# A minibinder interface with LexA

The target is the bacterial transcriptional repressor LexA.

Target sequence: MRTKDSELVQRIKSYIEDQCEQMGRIPPIREIAEALGVGKSSVQRYMEYMTEQGIIARGEYGYESIEQSRTEKTVSVAKLGYVPCGPLAEEYECIDGYVRLPASFVGNAKKCFLLTASGNSMIDVGINDGDLVLVRQQETADYNDIVVALVENEVTLKRYRPDNEKGIIVLHPENKRMKDIVVNSCRIQGVAIKVIKDLEN

Starting binder sequence: GLEKLVKEAEYNLKALKIQAERNPDDKKIKKMYEKQKENAKELKKAAKKGDKKKVKKLLRNIILALLITAIR

A model of the two together, with the target as the first chain:
């Protein structure tokens, strides 16, 4: 058939847009074919047609809609939280959806997540209770990074100040009313890189 | 190896258990601990099979569940 089915064109376009927007990645042809219940060769032919018609464009990382090719790329970042799931909502999961952020905010980090700050330990640098904190998942940190660290069975958000000459690590709160935590070791879970504040009240 | 990842999972699960015990009125933490206890069992089974990808996925779930306790 020389004429392409416009409903299938729209289904393919919508799937590409949704996956790019929600997951921050461009789906491969085999994934599109599986998701839409259509043969891979048919998807290939339709995408070639759609490219010729200016409906999608072949970019450096695959196919995207023309509308998406003209906007800054975004990535989906998991937001942590308690989410009831399972039968009768008796189970909980820890990912409370995804937030789309400009790729420039996340940089080259491949694994980031958002968590909601709790407590007062970092108020002097503007991290307040309820703020969203973008964390880059990693096991190491540089001096004076704000780290998410596991120490003595607690997770803490503090400045990371190792002192190699003394063989200690100082975990420094940015709060004048709080004392340093001095330990011989800690387990770094990530580095806080951005804070997103809601200024509307 | 996989032994290190299993020990890391056990360490994080212990910390989550302690956080649940410190917050007995918080049903969400307790239910999360029970979920992650199940994930830790599956992690150990995957480690015996040498399935490193599944071990890493389950470990990440346990770690994220613990991190949420810091943001309450």
């Amino acid at each position: 058939m020389r004429t392409k089915d416009s409903e299938l064109v729209q289904r393919i376009k919508s799937y590409i847009e949704d996956q790019c927007e929600q997951m921050g990645r461009i789906p491969p042809i085999r994934e599109i074919a599986e998701a839409l219940g259509v043969g891979k060769s048919s998807v290939q032919r339709y995408m070639e047609y759609m490219t010729e018609q200016g409906i999608i464009a072949r970019g450096e990382y695959g196919y995207e809609s023309i509308e998406q090719s003209r906007t800054e790329k975004t990535v989906s970042v998991a937001k942590l939280g308690y989410v009831p799931c399972g039968p009768l909502a008796e189970e909980y999961e820890c990912i409370d959806g995804y937030v789309r952020l400009p790729a420039s905010f996340v940089g080259n980090a491949k694994k980031c997540f958002l968590l909601t700050a709790s407590g007062n330990s970092m108020i002097d640098v503007g991290i307040n209770d309820g703020d969203l904190v973008l964390v880059r998942q990693q096991e190491t940190a540089d001096y004076n990074d704000i780290v998410v660290a596991l120490v003595e069975n607690e997770v803490t958000l503090k400045r990371y100040r190792p002192d190699n000459e003394k063989g200690i690590i100082v975990l420094h709160p940015e709060n004048k009313r709080m004392k340093d935590i001095v330990v011989n070791s800690c387990r770094i879970q990530g580095v806080a890189i951005k804070v997103i504040k809601d200024l509307e009240n | 190896g996989l032994e290190k990842l299993v020990k890391e999972a056990e360490y994080n699960l212990k910390a989550l258990k302690i956080q649940a015990e410190r917050n007995p009125d918080d049903k969400k933490i307790k239910k999360m601990y029970e979920k992650q206890k199940e994930n830790a069992k599956e992690l150990k089974k995957a480690a015996k099979k040498g399935d490193k990808k599944k071990v890493k996925k389950l470990l990440r779930n346990i770690i994220l569940a613990l991190l949420i306790t810091a943001i309450r």

All structures and binding outcomes here are predictions from a modeled interface, not measurements.

## The third helix and the target's strands

The first variant combines p.Gly1Ser, p.Met32Ala, p.Gln36Lys and p.Leu64Tyr, and its predicted binding outcome against the starting design is a large loss. Originally, binder Met32 rests against target Tyr82, Tyr92, Glu93 and Cys94, while Leu64 meets target Leu80 and Phe113. Shrinking one nonpolar side chain and giving the other a hydroxyl may disturb this packing, but the variant cannot be placed reliably.

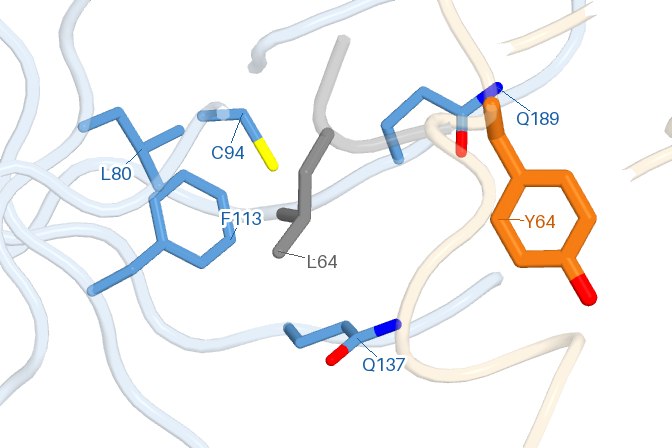
Mutation p.Leu64Tyr is overlaid on the earlier pose, with the old side chain gray, the new one orange and target residues, including Leu80 and Phe113, blue. Throughout, dashed lines are the polar contacts of just the one model drawn; a bond that most other predictions lack is treated as absent in the text.

With p.Lys14Asn, p.Leu64Val and p.Leu66Lys, predicted binding deteriorates sharply. Binder Leu66 normally lies against target Leu150 and Val155. No dependable complex emerges, but lysine plausibly suits that nonpolar patch poorly, and the shorter Val64 may fall short of target Phe113.

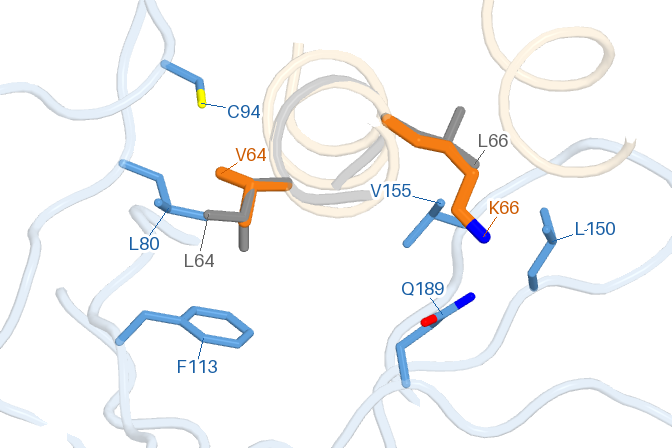
Mutations p.Leu64Val and p.Leu66Lys are overlaid on the earlier pose near target Leu80, Phe113, Leu150 and Val155.

The p.Asn12Met, p.Ala15Ser and p.Leu67Lys form is predicted to grip the target far less tightly. Binder Leu67 sits among target Phe113, Val155 and Gln189. Burying a charge there is a likely cost, although the new contacts are uncertain.

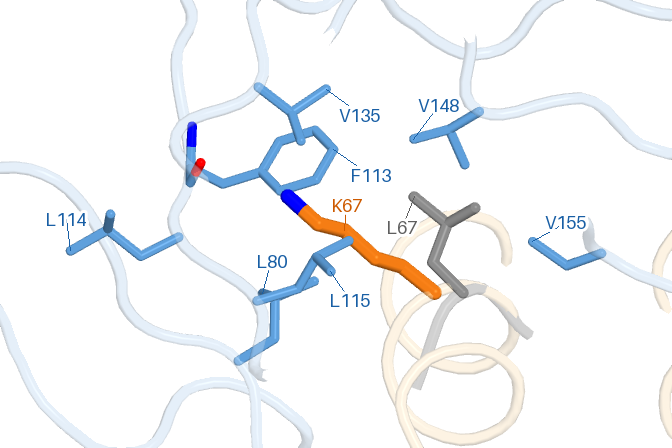
Mutation p.Leu67Lys is overlaid on the earlier pose near target Phe113, Leu115 and Val155.

The p.Tyr11Leu, p.Arg60Gly, p.Leu67Val and p.Arg72Lys variant looks, in the model, like a much worse binder than the incumbent. It removes the binder's Tyr11 ring, which touches target Leu150 and Arg187, and the Arg60 side chain, which hydrogen-bonds to target Gln137. Its placement is unresolved, and glycine and valine may also weaken the third helix.

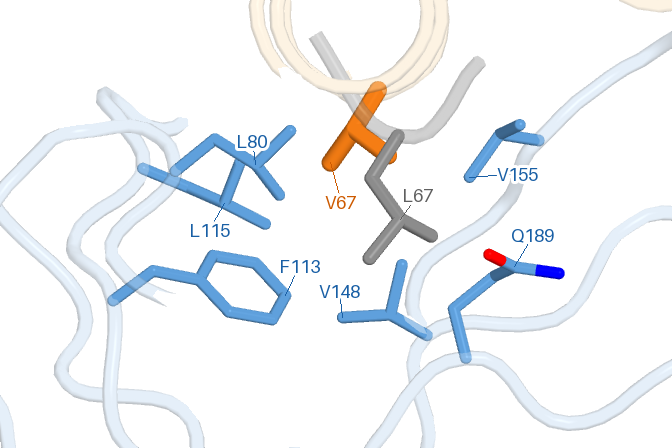
Mutation p.Leu67Val appears with target Phe113, Val155 and Gln189.

For p.Arg60Met, p.Leu67Pro and p.Arg72Ala, the computed outcome is a large loss, with no trustworthy bound structure. Proline lacks a backbone amide hydrogen and may distort the binder's third helix just where it meets target Phe113 and Val155. The starting design remains the incumbent.

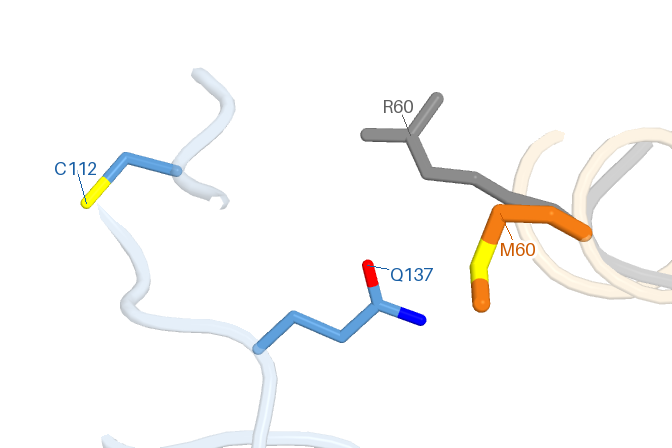
Mutation p.Arg60Met is overlaid on the earlier pose near target Cys112 and Gln137.

## The target's Tyr92 loop and neighboring strands

With p.Lys28Arg, p.Lys35Arg, p.Arg60Met and p.Leu64Phe, predicted binding improves, and all four mutations carry forward. Binder Phe64 keeps the contacts with target Leu80 and Phe113 and adds Tyr92. Binder Met60 also reaches that tyrosine, giving up the hydrogen bond to target Gln137, while Arg28 leaves it but retains target Tyr82.

The salt bridge from binder position 35 moves from target Glu91 to Glu93, which also gains hydrogen bonds from binder Gln36 and Asn39. Nonpolar packing beside a well-partnered glutamate could explain the gain, though no mutation is tested alone.

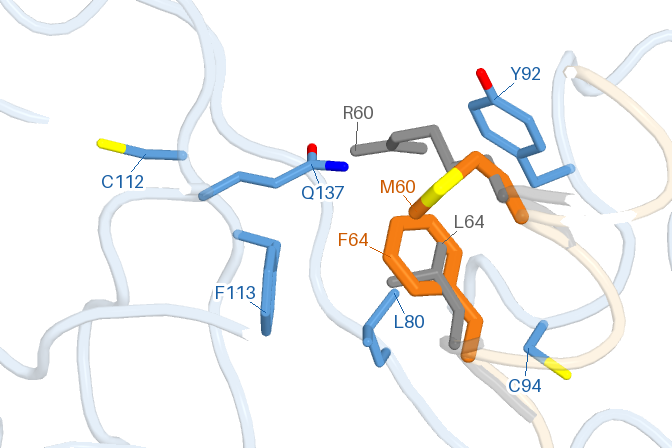
Mutations p.Leu64Phe and p.Arg60Met appear with target Leu80, Tyr92, Phe113 and Gln137.

The p.Tyr11Trp, p.Arg28Glu, p.Phe64Gln and p.Ala70Gly form is expected to hold the target much less tightly. Its geometry is uncertain, but polar glutamine seems a poor substitute for the binder's Phe64 ring among target Leu80, Tyr92 and Phe113. Binder Gly70 also lacks the methyl group that meets target Val155.

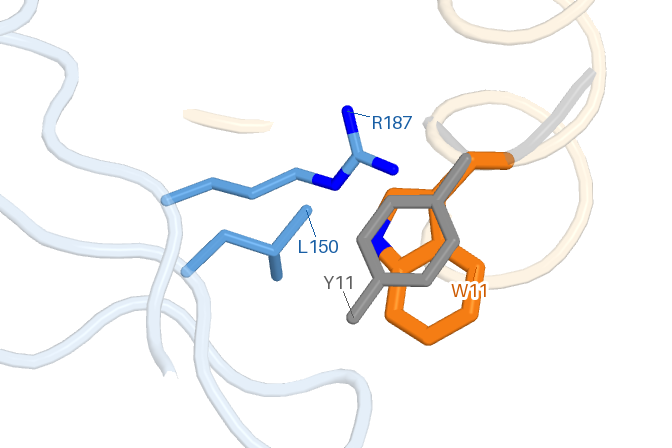
Mutation p.Tyr11Trp is overlaid on the earlier pose near target Leu150 and Arg187.

The p.Gln19Leu, p.Arg35Gln, p.Met60Ile and p.Leu67Met variant looks like a far weaker binder in the prediction, which settles on no clear complex. Leucine cannot reproduce binder Gln19's hydrogen bond to the backbone of target Asn153, and neutral Gln35 cannot form a salt bridge with target Glu93. Either could contribute.

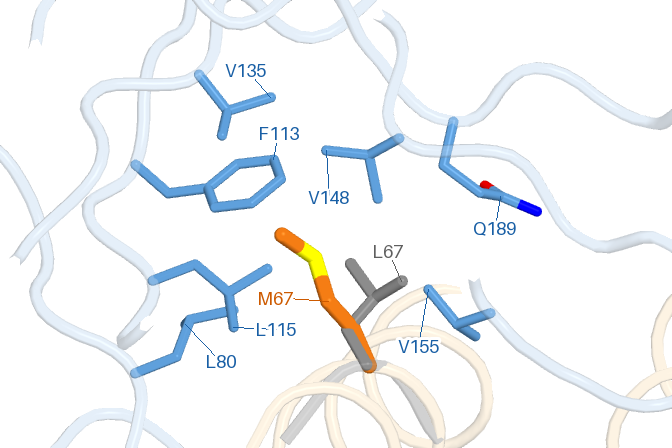
Mutation p.Leu67Met is overlaid on the earlier pose near target Phe113, Leu115, Val155 and Gln189.

The modeled outcome for p.Arg28Tyr, p.Arg35Gln and p.Ile68Gly is a heavy loss against the incumbent. Binder Ile68 covers target Leu80, Gly81 and Cys94. The new arrangement is unclear, but glycine presumably leaves that surface bare and loosens the helix, while binder position 35 again loses its charge.

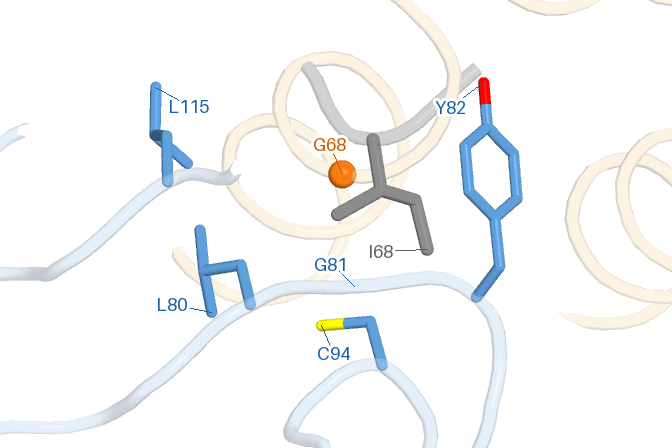
Mutation p.Ile68Gly appears with target Leu80, Gly81 and Cys94.

For the p.Lys57Arg, p.Phe64Trp and p.Leu67Trp variant, computed binding improves, making it the incumbent. Binder Trp67 trades target Phe113 and Val155 for Leu80, Val135 and Val148, keeps Leu115, and adds a hydrogen bond to Gln189. Its indole, a broad nonpolar ring with an NH donor, seems suited to this hydrophobic site with a polar edge.

Binder Trp64 adds target Cys94 and Ile95, while Arg57 forms a salt bridge with target Glu90 and a hydrogen bond to the Ala89 backbone. Elsewhere, binder Asn12 gains a hydrogen bond to target Gln189, and some packing by binder Leu66, Ala70 and Ile71 lapses. The mutations' contributions cannot be separated.

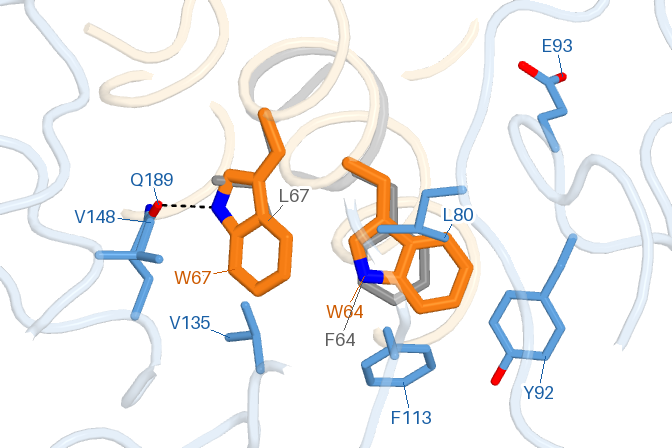
Mutations p.Leu67Trp and p.Phe64Trp appear with target Leu80, Tyr92, Phe113, Val135, Val148 and Gln189.

## The polar rim and the binder's C-terminus

The p.Tyr11Phe, p.Ala15Gly, p.Ala65Gly and p.Arg72Gln form is predicted to grip far less tightly, and its position on the target is undetermined. Phenylalanine lacks the hydroxyl of binder Tyr11, which now hydrogen-bonds to target Arg187, and the glycines may destabilize their helices. Binder Arg72 bonds to target Ser121, Val155 and Lys158 through its backbone, so those contacts say little about replacing its side chain.

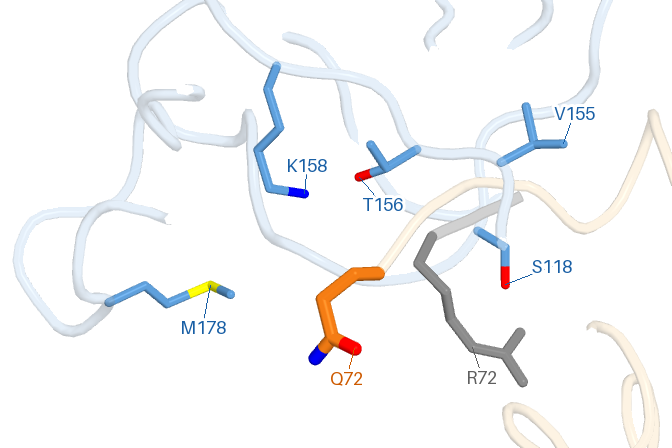
Mutation p.Arg72Gln appears with target Ser118, Val155, Thr156 and Lys158.

The p.Arg35Glu, p.Asn61His, p.Ile63Met and p.Leu66Met variant looks, by computation, like a worse binder than the incumbent. Binder Glu35 touches target Tyr92 instead of pairing with Glu93, and the hydrogen bonds from binder positions 36, 39 and 61 to that glutamate disappear. Repulsion between like charges is a plausible cause. Binder Met63 gains packing against target Gln189 and Met66 retains target Val155, apparently without making up the difference.

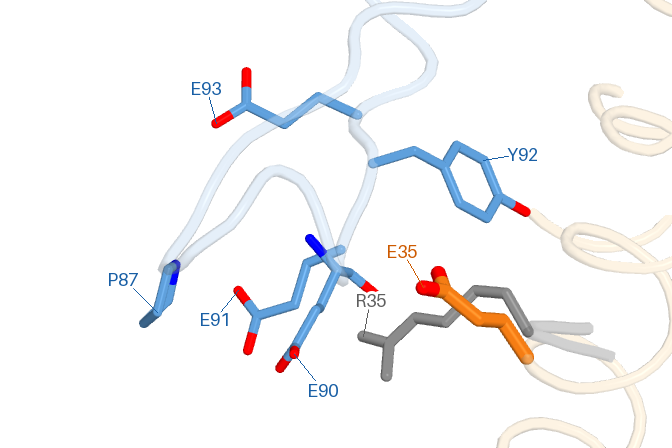
Mutation p.Arg35Glu appears with target Glu90, Glu91, Tyr92 and Glu93.

The predicted outcome for p.Tyr11Glu, p.Asn12Gln and p.Ala70Ser is a large loss, leaving no reliable structure to inspect. In the incumbent, binder Tyr11 and Asn12 hydrogen-bond to target Arg187 and Gln189, respectively. Glutamate could in principle pair with the arginine, but the ring's packing or asparagine's shorter reach may matter more.

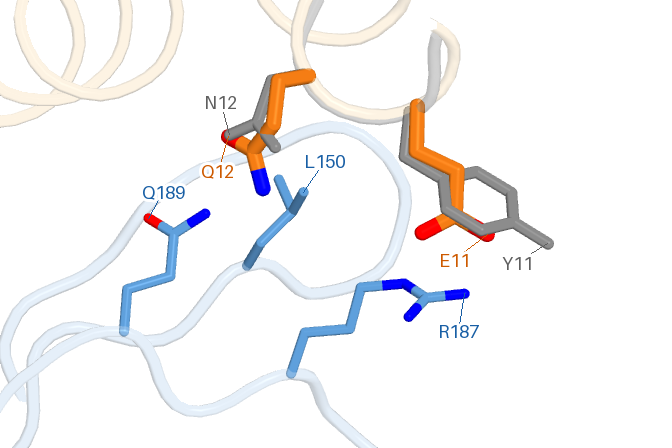
Mutations p.Tyr11Glu and p.Asn12Gln are overlaid on the earlier pose near target Leu150, Arg187 and Gln189.

With p.Ala15Glu, p.Ile18Phe and p.Ile71Thr, modeled binding deteriorates greatly. Binder Ala15 and Ile18 lie against target Asn153, where larger groups might crowd, and threonine offers less nonpolar surface than Ile71 to target Val148 and Val155. The complex is too uncertain to confirm either explanation.

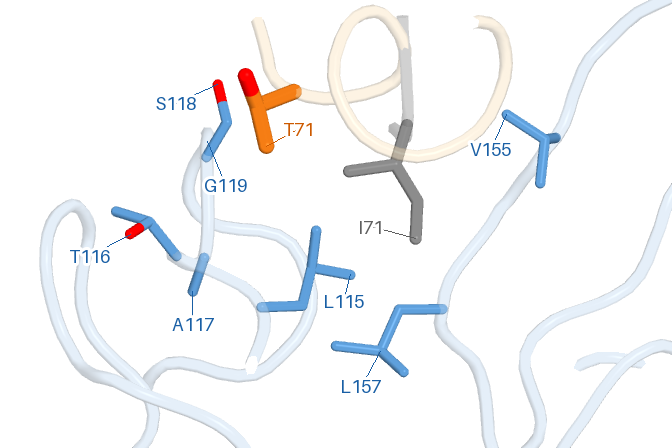
Mutation p.Ile71Thr is overlaid on the earlier pose near target Leu115, Ala117 and Val155.

## The hydrophobic center and its borders

The p.Tyr11Phe, p.Ala15Lys, p.Arg35Lys and p.Ile68Lys form is expected to grip much more loosely and has no well-defined placement. Replacing binder Ile68 would bring a charge against target Leu80, Gly81, Tyr82 and Cys94, none of which offers an opposite charge. The first-helix mutations may add to the cost.

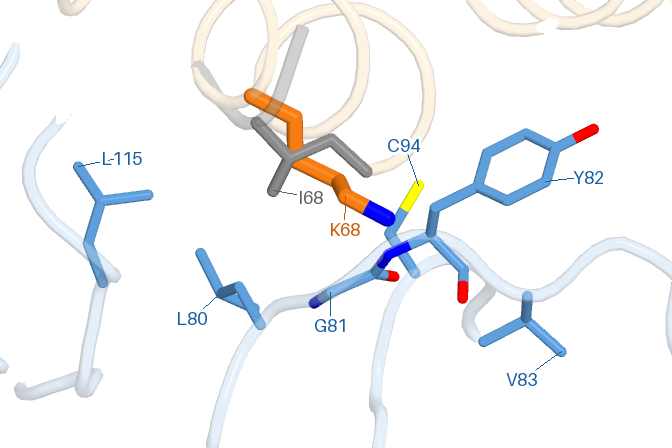
Mutation p.Ile68Lys is overlaid on the earlier pose near target Leu80, Gly81, Tyr82 and Cys94.

The p.Glu8Leu, p.Lys14Glu, p.Ile63Ser and p.Leu66Ala variant looks like a far poorer binder in the model. Its contacts cannot be assigned, but it lacks Glu8, which forms a salt bridge with target Arg187, and Leu66, which covers target Val155. Both charge pairing and packing probably suffer.

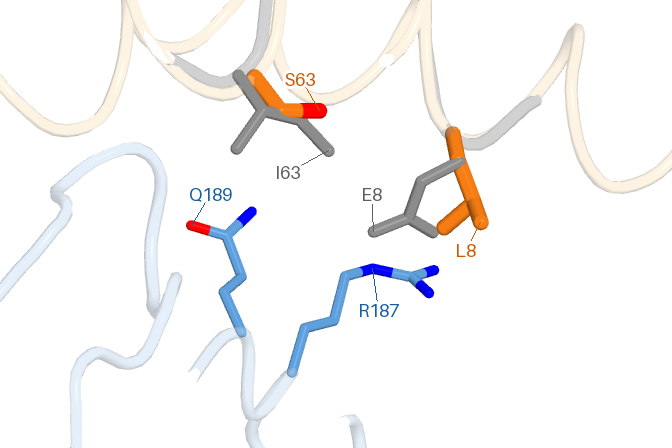
Mutations p.Glu8Leu and p.Ile63Ser are overlaid on the earlier pose near target Arg187 and Gln189.

For p.Asn61Gln, p.Trp67Phe and p.Ala70Lys, the computed outcome is a large loss, without a credible bound arrangement. Phenylalanine is smaller than binder Trp67 and cannot donate its hydrogen bond to target Gln189. An aromatic ring alone may be insufficient, though binder Lys70 near target Val155, or Gln61 beside the target's Glu93 backbone, could equally be responsible.

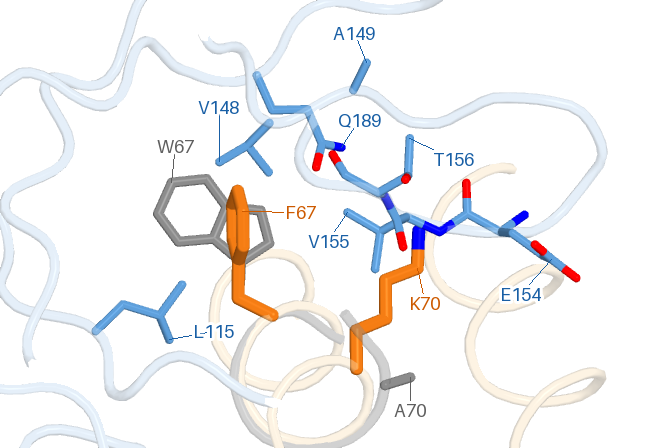
Mutations p.Trp67Phe and p.Ala70Lys are overlaid on the earlier pose near target Val148, Val155 and Gln189.

With p.Lys31Glu, p.Met32Ile, p.Trp64Phe and p.Ala70Ser, predicted binding improves, and the mutations are retained. Binder Glu31 hydrogen-bonds to target Tyr82, which the lysine only grazes, while Ile32 keeps that tyrosine but leaves target Cys94. Binder Phe64 preserves the tryptophan's contacts except target Ile95, and Ser70, like alanine, just brushes target Val155. Binder Ile71 regains target Leu115, and Arg57 no longer rests against target Glu90. The new hydrogen bond may help, but its effect is not isolated.

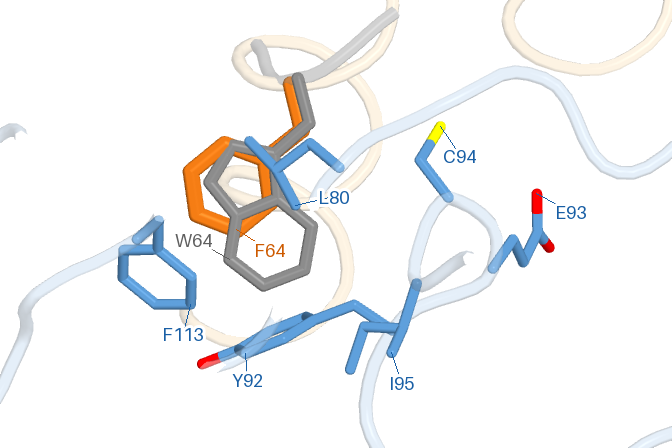
Mutation p.Trp64Phe appears with target Leu80, Tyr92, Cys94, Ile95 and Phe113.

## The whole interface

This last variant is the best overall and is predicted to bind far better than the starting design.

Final binder sequence: GLEKLVKEAEYNLKALKIQAERNPDDKRIKEIYERQKENAKELKKAAKKGDKKKVKRLLMNIIFALWITSIR

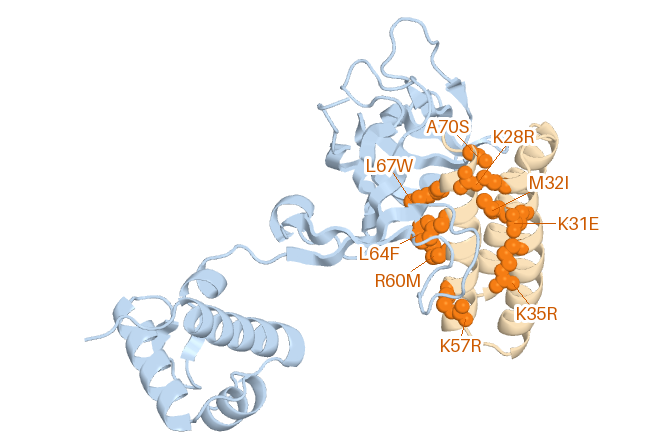
The final complex shows the target in pale blue, the binder in pale orange and side chains that differ from the start as orange spheres.

The predictions favor a hydrophobic third helix laid across the target's strands. At binder position 64, they favor phenylalanine or tryptophan against target Leu80, Tyr92 and Phe113. At binder position 67, they favor tryptophan, which reaches target Leu115, Val135 and Val148 while hydrogen-bonding to Gln189. Binder Met60, Leu66, Ile68 and Ile71 extend this nonpolar surface.

Around it, the predictions favor matched polar partners. Binder Arg35, Gln36, Asn39 and Asn61 engage target Glu93, and binder Glu8 and Tyr11 hold target Arg187. Binder Asn12, Gln19, Arg22 and Glu31 pair with target Gln189, Asn153, Glu154 and Tyr82, respectively.

Because every variant carries several mutations, what to avoid is an inference. The predictions disfavor lysine at binder positions 66 to 68, glycine or proline within the helices, a neutral or acidic residue at position 35, and replacement of the small Ala15 beside target Asn153.